# Designing a minibinder against a glyoxalase superfamily protein

The target is a glyoxalase/bleomycin resistance protein/dioxygenase superfamily protein from Bacillales.

Target sequence: MGFALKGIDHVQLAAPKGSEEAARSFFAGILGMTEIEKPEKLRKRGGVWFQFGSSQLHIGIEEPFVPARKAHPAFATLKTSSH

Starting binder sequence: SGNLKVTITVLVDMIDGPEMRINITITIDENGNKSAVVESNEPNPDLKISVTVDDDDGTLYVTITLEGVTIVEIEATNKAIFIRVGDQELIIIS

Folding the sequences together gives this model.
């Protein structure tokens, strides 16, 4: 094979404005991901980033986003399997 | 109703070329219709991409094969997106 798969670098989930605290409660609080600092250039856009293993989860705020009551439609569960 | 939009970025080290970056964007619209767009920064004739939607239940399937090796498998249902990249598995519940 002329390649090596590095894997998932990051995952971006689109979320409505104001989803950051719900995302923290779920991804950091329940799933145990570590929140990481966004690059300074991107801080004004809102959103929140997390580390899981060697990958990152980016919760991105999109406007106009169809009104959602919360960010719950975009739950992520990381499983690293040895199968 | 709300939409779901997920982008997965996958990296591949190519022995004879620059790093390949594959972006898979999955969208589920307000009516539950599912679609995927797969983009790569490096054209490669051995990169094979299959995106299909099951006519019966609307399940979206994405398979990406490089040099005959399946590197990405995605199954998106009304309840969850199942993502397999090499040994990594990710489930996004919607």
């Amino acid at each position: 094979m002329g390649f090596a798969l590095k894997g998932i670098d990051h995952v971006q989930l689109a979320a409505p404005k104001g989803s950051e605290e719900a995302a923290r409660s779920f991804f950091a609080g329940i799933l145990g991901m570590t929140e990481i600092e966004k690059p300074e250039k991107l801080r004004k856009r809102g959103g929140v980033w997390f580390q899981f293993g060697s990958s990152q989860l980016h919760i991105g705020i999109e406007e106009p986003f169809v009104p959602a009551r919360k960010a719950h439609p975009a739950f992520a569960t990381l499983k690293t399997s040895s199968h | 109703s709300g939409n779901l939009k997920v982008t997965i970025t996958v990296l591949v080290d190519m022995i004879d070329g620059p790093e390949m970056r594959i972006n898979i964007t999955i969208t589920i619209d307000e009516n539950g219709n599912k679609s995927a767009v797969v983009e790569s920064n490096e054209p490669n004739p051995d990169l094979k991409i299959s995106v299909t939607v099951d006519d019966d239940d609307g399940t979206l399937y994405v398979t990406i094969t490089l040099e005959g090796v399946t590197i990405v498998e995605i199954e998106a249902t009304n309840k969850a997106i199942f993502i397999r990249v090499g040994d990594q598995e990710l489930i996004i519940i919607s």

Every structure here is a prediction, and every gain, loss or tie is estimated by computation rather than measured.

## Step 1

The binder mutations V10E, D13H, E67A and L90F give a design inferior by the score to the starting sequence, which remains the incumbent. His13 keeps the backbone hydrogen bond to target Ala4 but loses the salt bridge to target Lys6. Ala67 gives up a hydrogen bond to target Gly2 and contact with target Phe3. Phe90 adds contact with target Ile8, while Glu10 brings a charge near that same hydrophobic residue. No single cause can be separated out.

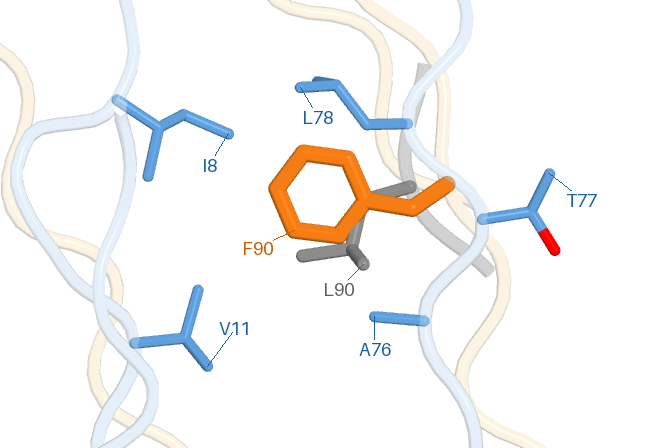
L90F near target Ile8, Val11 and Leu78, with the old side chain gray, the new one orange and target residues blue. The close-ups each come from a single predicted structure, whose polar contacts are dashed; a bond that most other predictions lack is treated as absent in the text.

## Step 2

V6I, T9S, E19G and L66R together leave the score about level, and the incumbent stays. Binder Ser9 bonds to the backbone of target Asp9 and His10 as threonine did, since strand pairing uses main-chain atoms. Ile6 reaches target Val11 as well as Leu13, and Arg66 still lies against target Phe3. Gly19 loses the salt bridge to target Lys6, perhaps offset by a new one between binder Arg21 and target Asp9.

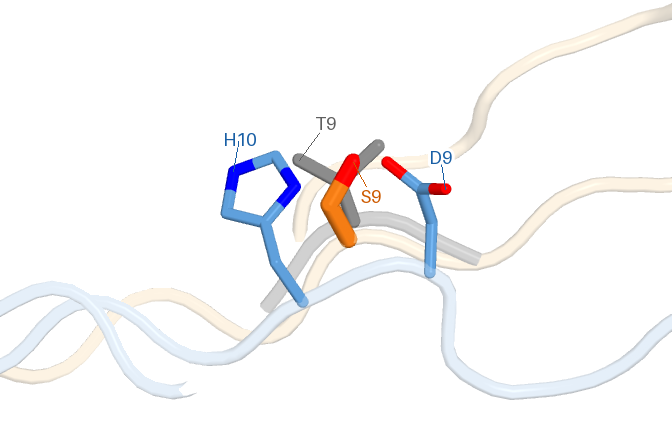
T9S beside target Asp9 and His10.

## Step 3

With Q88M and E89W, the design ties with the incumbent and is set aside. Binder Met88 still touches target Ile8 but lacks glutamine's hydrogen bond to its backbone. Trp89 loses the bonds to target Lys79 and His83, only grazing Lys79 and Thr80. These polar contacts appear dispensable.

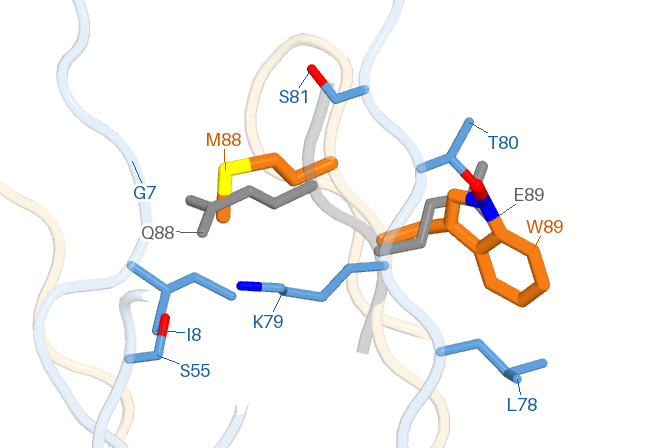
E89W and Q88M near target Ile8, Lys79 and Thr80.

## Step 4

The pair N3S and I93V makes no appreciable difference, so neither is kept. Binder Ser3, like the asparagine before it, merely brushes the target near Val66. Val93 loses the backbone hydrogen bond to target Phe75, and binder Leu90 leaves target Leu78. This pairing with the target's C-terminal stretch seems to contribute little.

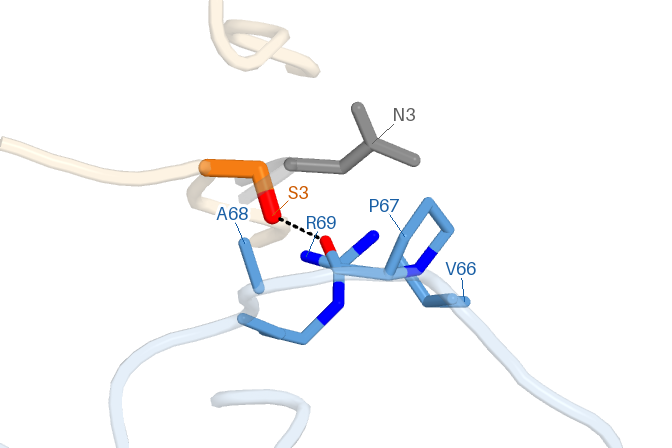
N3S near target Val66 and Ala68.

## Step 5

Combining D13Q, M14F, I15L and L66V yields a comparable score, and the incumbent holds. Binder Gln13 and Leu15 preserve the backbone bonds to target Ala4 and Gly2, while Phe14 and Val66 maintain hydrophobic contact with target Phe3. Neutral glutamine cannot form the salt bridge to target Lys6, but the design shows no net cost.

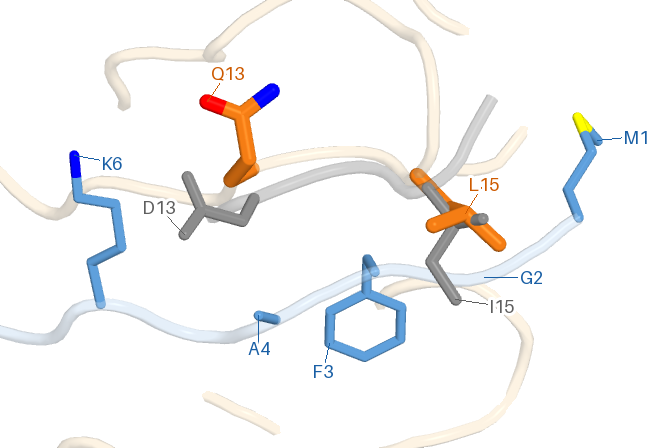
D13Q and I15L alongside target Gly2, Ala4 and Lys6.

## Step 6

N3P and L4M produce a design superior by the score, and it becomes the incumbent. The contacts at these positions do not explain the gain. Binder Pro3 skims target Ala74 where asparagine skimmed Val66, and neither leucine nor methionine at position 4 has a lasting target contact. Proline restricts backbone motion and might steady the entry to the first strand, but the two mutations are not tested apart.

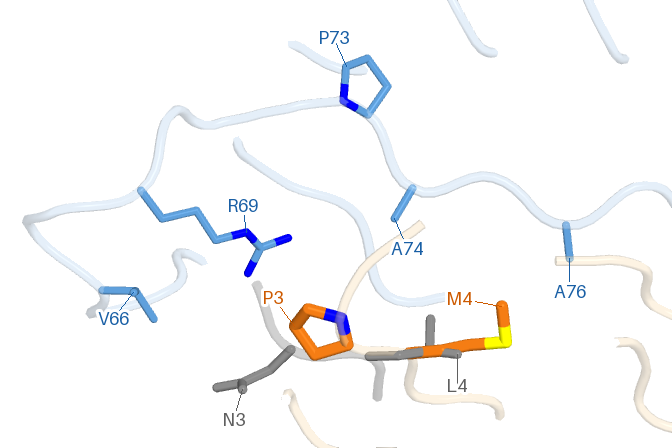
N3P and L4M near target Val66, Pro73 and Ala74.

## Step 7

The variant carrying L11W and L66I is inferior by the score and is discarded. Binder Trp11 retains the backbone bonds to target Lys6 and Gly7 but loses leucine's contact with target Asp9. The salt bridge from binder Glu19 to target Lys6 also disappears. Ile66 still meets target Phe3, and arginine and valine were tolerated there, so a poor fit of the bulky indole is the likelier explanation.

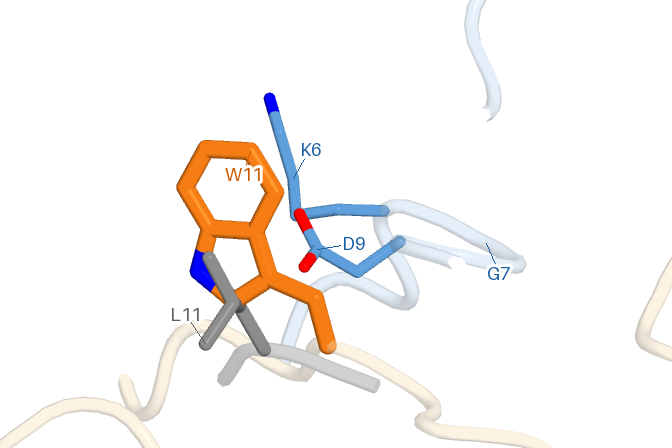
L11W beside target Lys6, Gly7 and Asp9.

## Step 8

Introducing V6A and I71V has essentially no effect on the score, and the incumbent is retained. Binder Ala6 makes only slight contact with target Leu13, against which valine rested. Val71 still reaches target Phe3 and Leu5, so one carbon fewer suffices in this hydrophobic cluster. New backbone bonds from binder Ile91 and Ile93 to target Thr77 and Phe75 bring no net advantage.

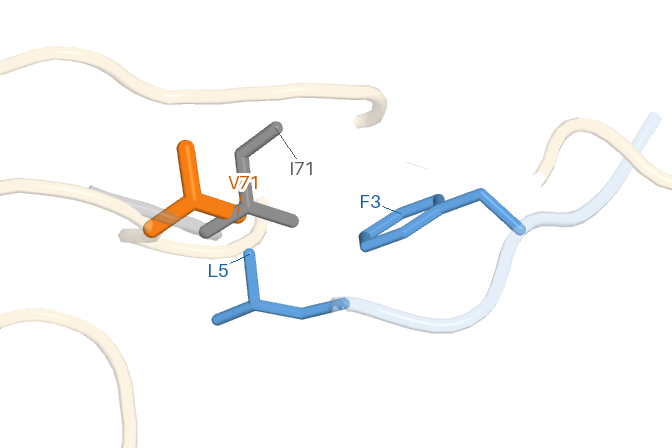
I71V next to target Phe3 and Leu5.

## Step 9

By the score, the design with K5M and V6H is far inferior, and it is dropped. Binder Met5 keeps the backbone bond to target Ala14 but loses lysine's packing there and its salt bridge to target Glu62. His6 sets a polar ring against hydrophobic target Leu13, where valine, isoleucine and alanine were all acceptable. The binder also shifts on the target. Either the lost charge or the mismatched ring could be responsible.

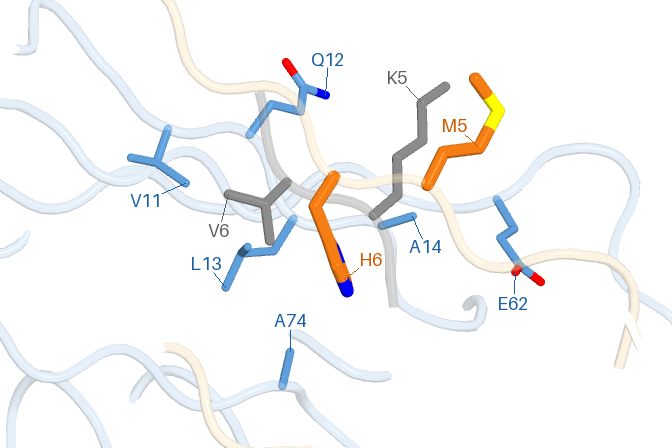
K5M and V6H near target Leu13, Ala14 and Glu62.

## Step 10

I15A, Q88I, L90Y and I92H make the design markedly inferior by the score, leaving the incumbent in place. Binder Ala15 preserves the contacts with target Gly2, but the other mutated positions, all on the last strand, lose their hold. In the incumbent, Gln88 bonds to target Ile8, Leu90 touches target Phe52, and Ile92 lies among target Leu13, Ala76 and Leu78. Tyrosine and histidine probably suit these nonpolar surroundings poorly, being rigid rings with polar groups.

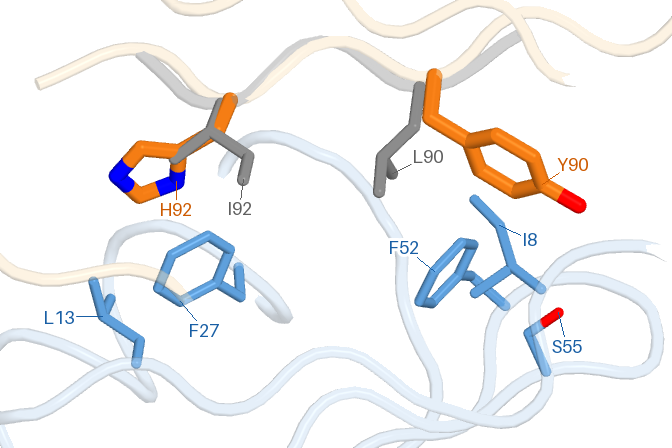
L90Y and I92H near target Leu13, Phe27 and Phe52, with the old binder superimposed on the new pose.

## Step 11

The score is virtually unchanged by V12F and I71V, and neither is adopted. Binder Phe12 spans target Phe3 and Leu5, where the incumbent's valine meets only Phe3. Val71 meanwhile keeps target Phe3 and releases Leu5. The larger side chain appears to take over what the smaller one gives up, leaving the hydrophobic patch similarly covered.

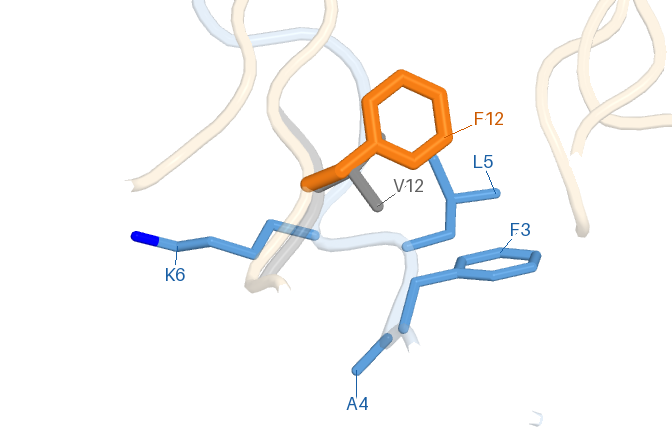
V12F beside target Phe3 and Leu5.

## Step 12

The set L66V, G86V, I91E and I93Y proves far inferior by the score and is rejected. Binder Glu91 loses the backbone bond to target Lys79, and Tyr93 loses even isoleucine's faint contacts with target Phe75, Ala76 and Thr77. Val66, tolerated in step 5, still touches target Phe3. Val86 gains contact with target Leu5, but replacing a loop glycine can strain a turn. Such strain, or disturbance of the last strand, could explain the drop.

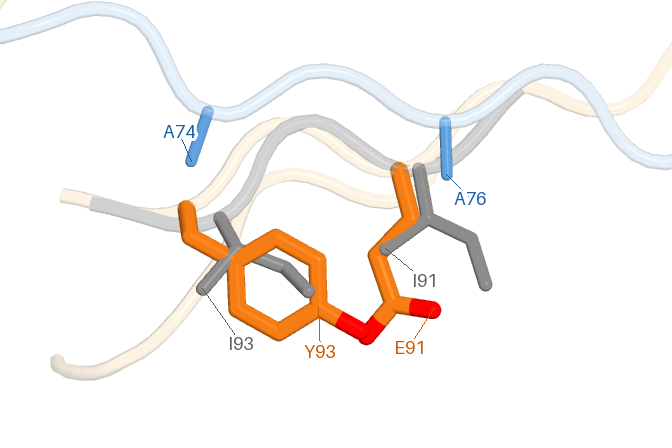
I93Y and I91E near target Ala74 and Ala76, with the old binder overlaid on the new pose.

## Step 13

A design with D13G and E19R scores much like the incumbent, which stays. Binder Gly13 keeps the backbone bond to target Ala4 despite having no side chain to rest on target Lys6. Arg19 loses the salt bridge to that lysine and finds no other partner. Removing both acids without a clear penalty suggests that pairing with this charge is optional.

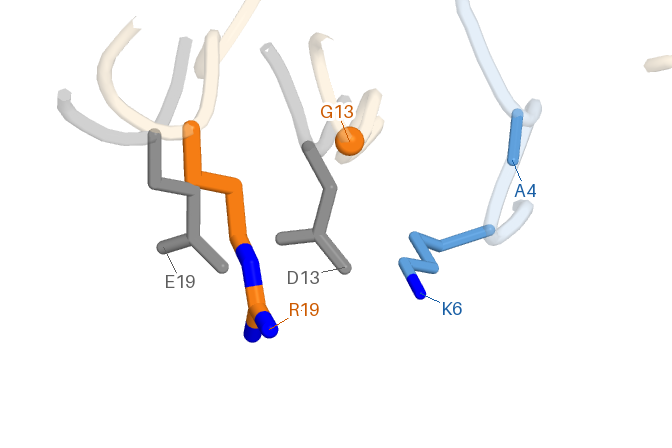
D13G and E19R near target Ala4 and Lys6.

## Step 14

With T7E, V37E, I92L and I93P, the design is superior by the score and takes over as the incumbent. The binder settles into a different pose. Its Leu92 meets target Phe27, replacing isoleucine's contacts with Leu13, Ala76 and Leu78, and its Pro93 rests against target Phe26. Nonpolar side chains suit these aromatic helix residues and may account for the gain, although no mutation is isolated.

Binder Glu7 keeps the backbone bond to target Gln12, and position 37 remains out of contact. Binder Met4 replaces Val6 against target Leu13, while binder Lys5 loses its salt bridge to target Glu62, showing that this pose can do without it.

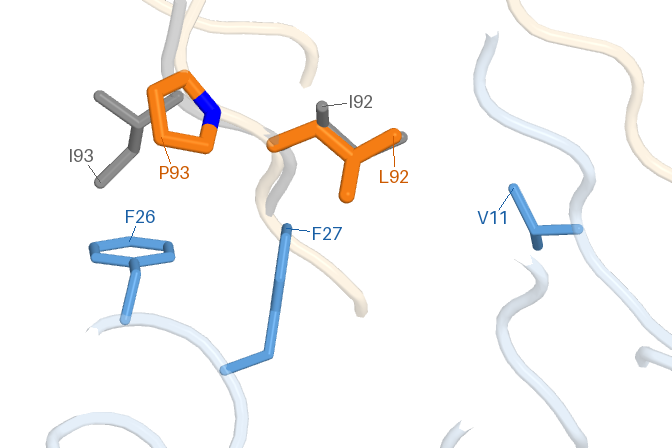
I92L and I93P near target Val11, Phe26 and Phe27, with the old binder aligned to the new pose.

## Step 15

D13E, V51I, V53I and E67D leave the design inferior by the score, so they are not carried forward. Binder Glu13 lacks aspartate's salt bridge to target Lys6. The shorter Asp67 loses the bond to target Gly2 and only grazes target Phe3. Positions 51 and 53 make no lasting target contact, yet the pose moves, and binder Leu92 and Pro93 leave target Phe27 and Phe26. Losing these helix contacts may contribute to the decline.

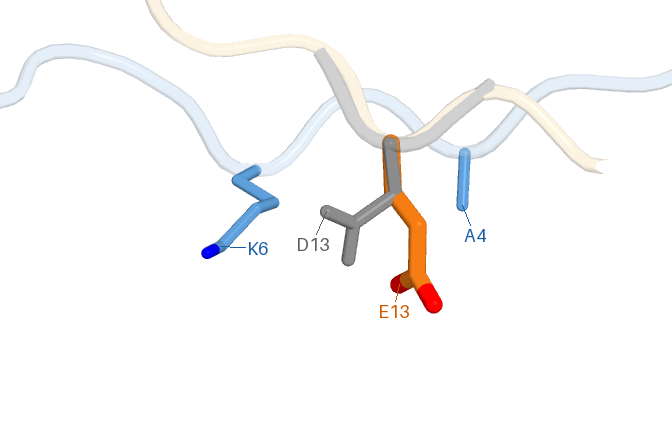
D13E beside target Ala4 and Lys6, with the old binder superimposed on the new pose.

## Step 16

The combination L11A, E67R, I83A and L92E is much inferior by the score, and the incumbent stands. Binder Ala11 loses contact with target Asp9, as tryptophan did, and Ala83 loses a slight contact with target Ile8. Arg67 still bonds to target Gly2 and touches Phe3. In a shifted pose, Glu92 leaves target Phe27 for Leu13 and Ala74, and Pro93 leaves target Phe26. A carboxylate is costly to strip of water, making Glu92 a plausible cause.

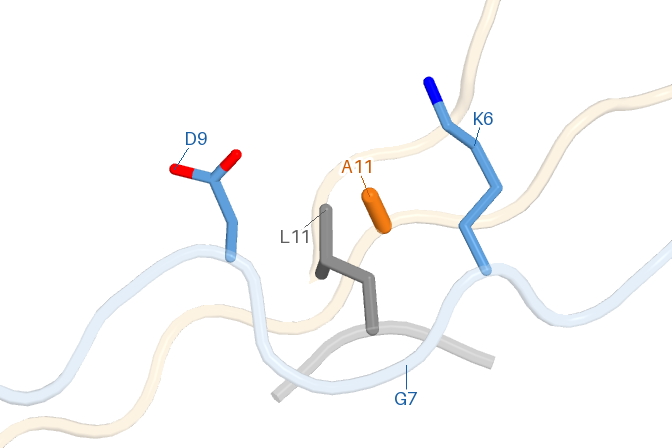
L11A beside target Lys6, Gly7 and Asp9.

## Step 17

Pairing V51Y with L92E gives a design far inferior by the score, which is also discarded. The pose shifts, and binder Tyr51 only brushes target Leu78. Glu92 exchanges leucine's firm contact with target Phe27 for glancing ones with Val11, Leu13, Phe27 and Leu57, none of which can balance its charge. Two large losses sharing L92E strengthen the inference that this site needs a nonpolar residue, though Tyr51 may contribute.

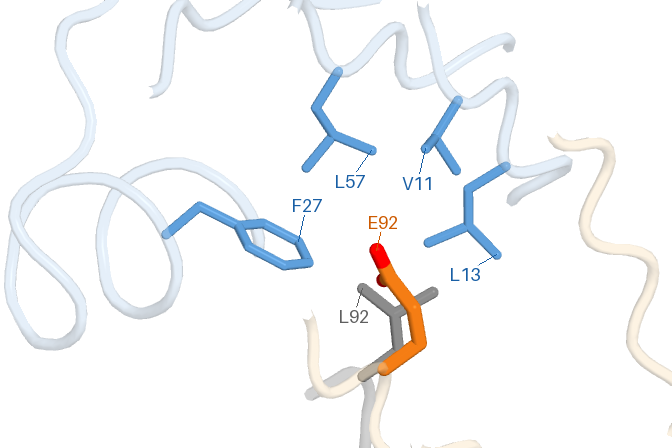
L92E among target Val11, Leu13, Phe27 and Leu57.

## Step 18

M14F and T27V come out roughly even with the incumbent and are not kept. Binder Phe14 covers target Phe3 as methionine did, echoing step 5, and Val27 gains a hydrophobic contact with target Phe65. However, the pose moves, binder Val12 leaves target Leu5, and binder Glu67 loses its bond to target Gly2. The gains and losses may cancel.

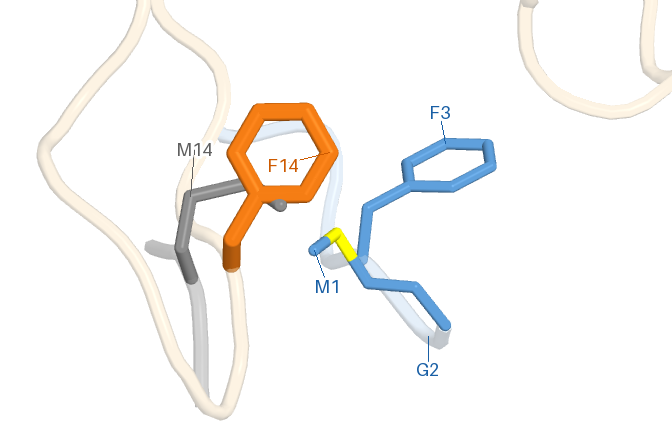
M14F near target Met1, Gly2 and Phe3.

## Step 19

After D13E, E30K, E37V and V51I, the score is about the same, and the incumbent remains. Binder Glu13 again lacks the salt bridge to target Lys6. Ile51 now touches target Ala76, Val37 skims target Lys79, and position 30 stays out of contact. Because D13E and V51I are tolerated here, the decline in step 15 more likely involves V53I or E67D. Reversing V37E without net cost also suggests that it did not drive the gain in step 14.

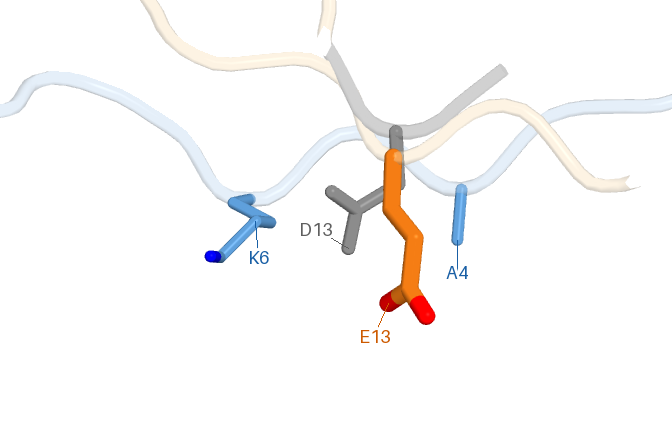
D13E next to target Ala4 and Lys6.

## The final design

The best design overall comes from step 14. It carries N3P, L4M, T7E, V37E, I92L and I93P, is superior by the score to the starting binder, and has a confidently predicted interface.

Final binder sequence: SGPMKVEITVLVDMIDGPEMRINITITIDENGNKSAEVESNEPNPDLKISVTVDDDDGTLYVTITLEGVTIVEIEATNKAIFIRVGDQELILPS

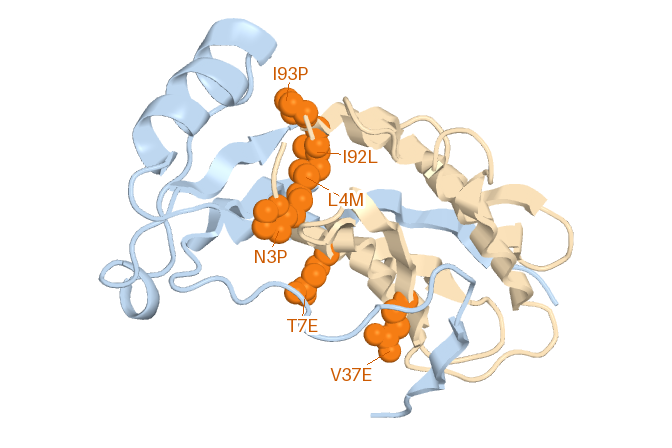
The whole final complex, with the target pale blue, the binder pale orange and side chains that differ from the start as orange spheres.

## What the predictions favor

The modelled interface rests on strand pairing: binder residues 5, 7, 9, 11, 13 and 15 form backbone hydrogen bonds along the target from Ala14 to Gly2. Several accept varied side chains, and the salt bridges to target Lys6 and Glu62 appear optional. Leucine seems preferable at binder position 11, since designs with tryptophan or alanine there lose ground.

Target Phe3 and Leu5 favor nonpolar cover from binder positions 12, 14, 66, 69, 71 and 85, with latitude in size at those tested and even arginine tolerated at 66. Nearby Glu67 is worth retaining, as every design replacing it is inferior, though always alongside other mutations.

The predictions also favor a nonpolar end to the binder's last strand, with Leu90 against target Val11 and Phe52, Leu92 against target Phe27, and Pro93 against target Phe26. Above all, they argue against glutamate or histidine at binder position 92. With less certainty, they discourage aromatic rings at 90 and 93, and histidine at 6, beside target Leu13.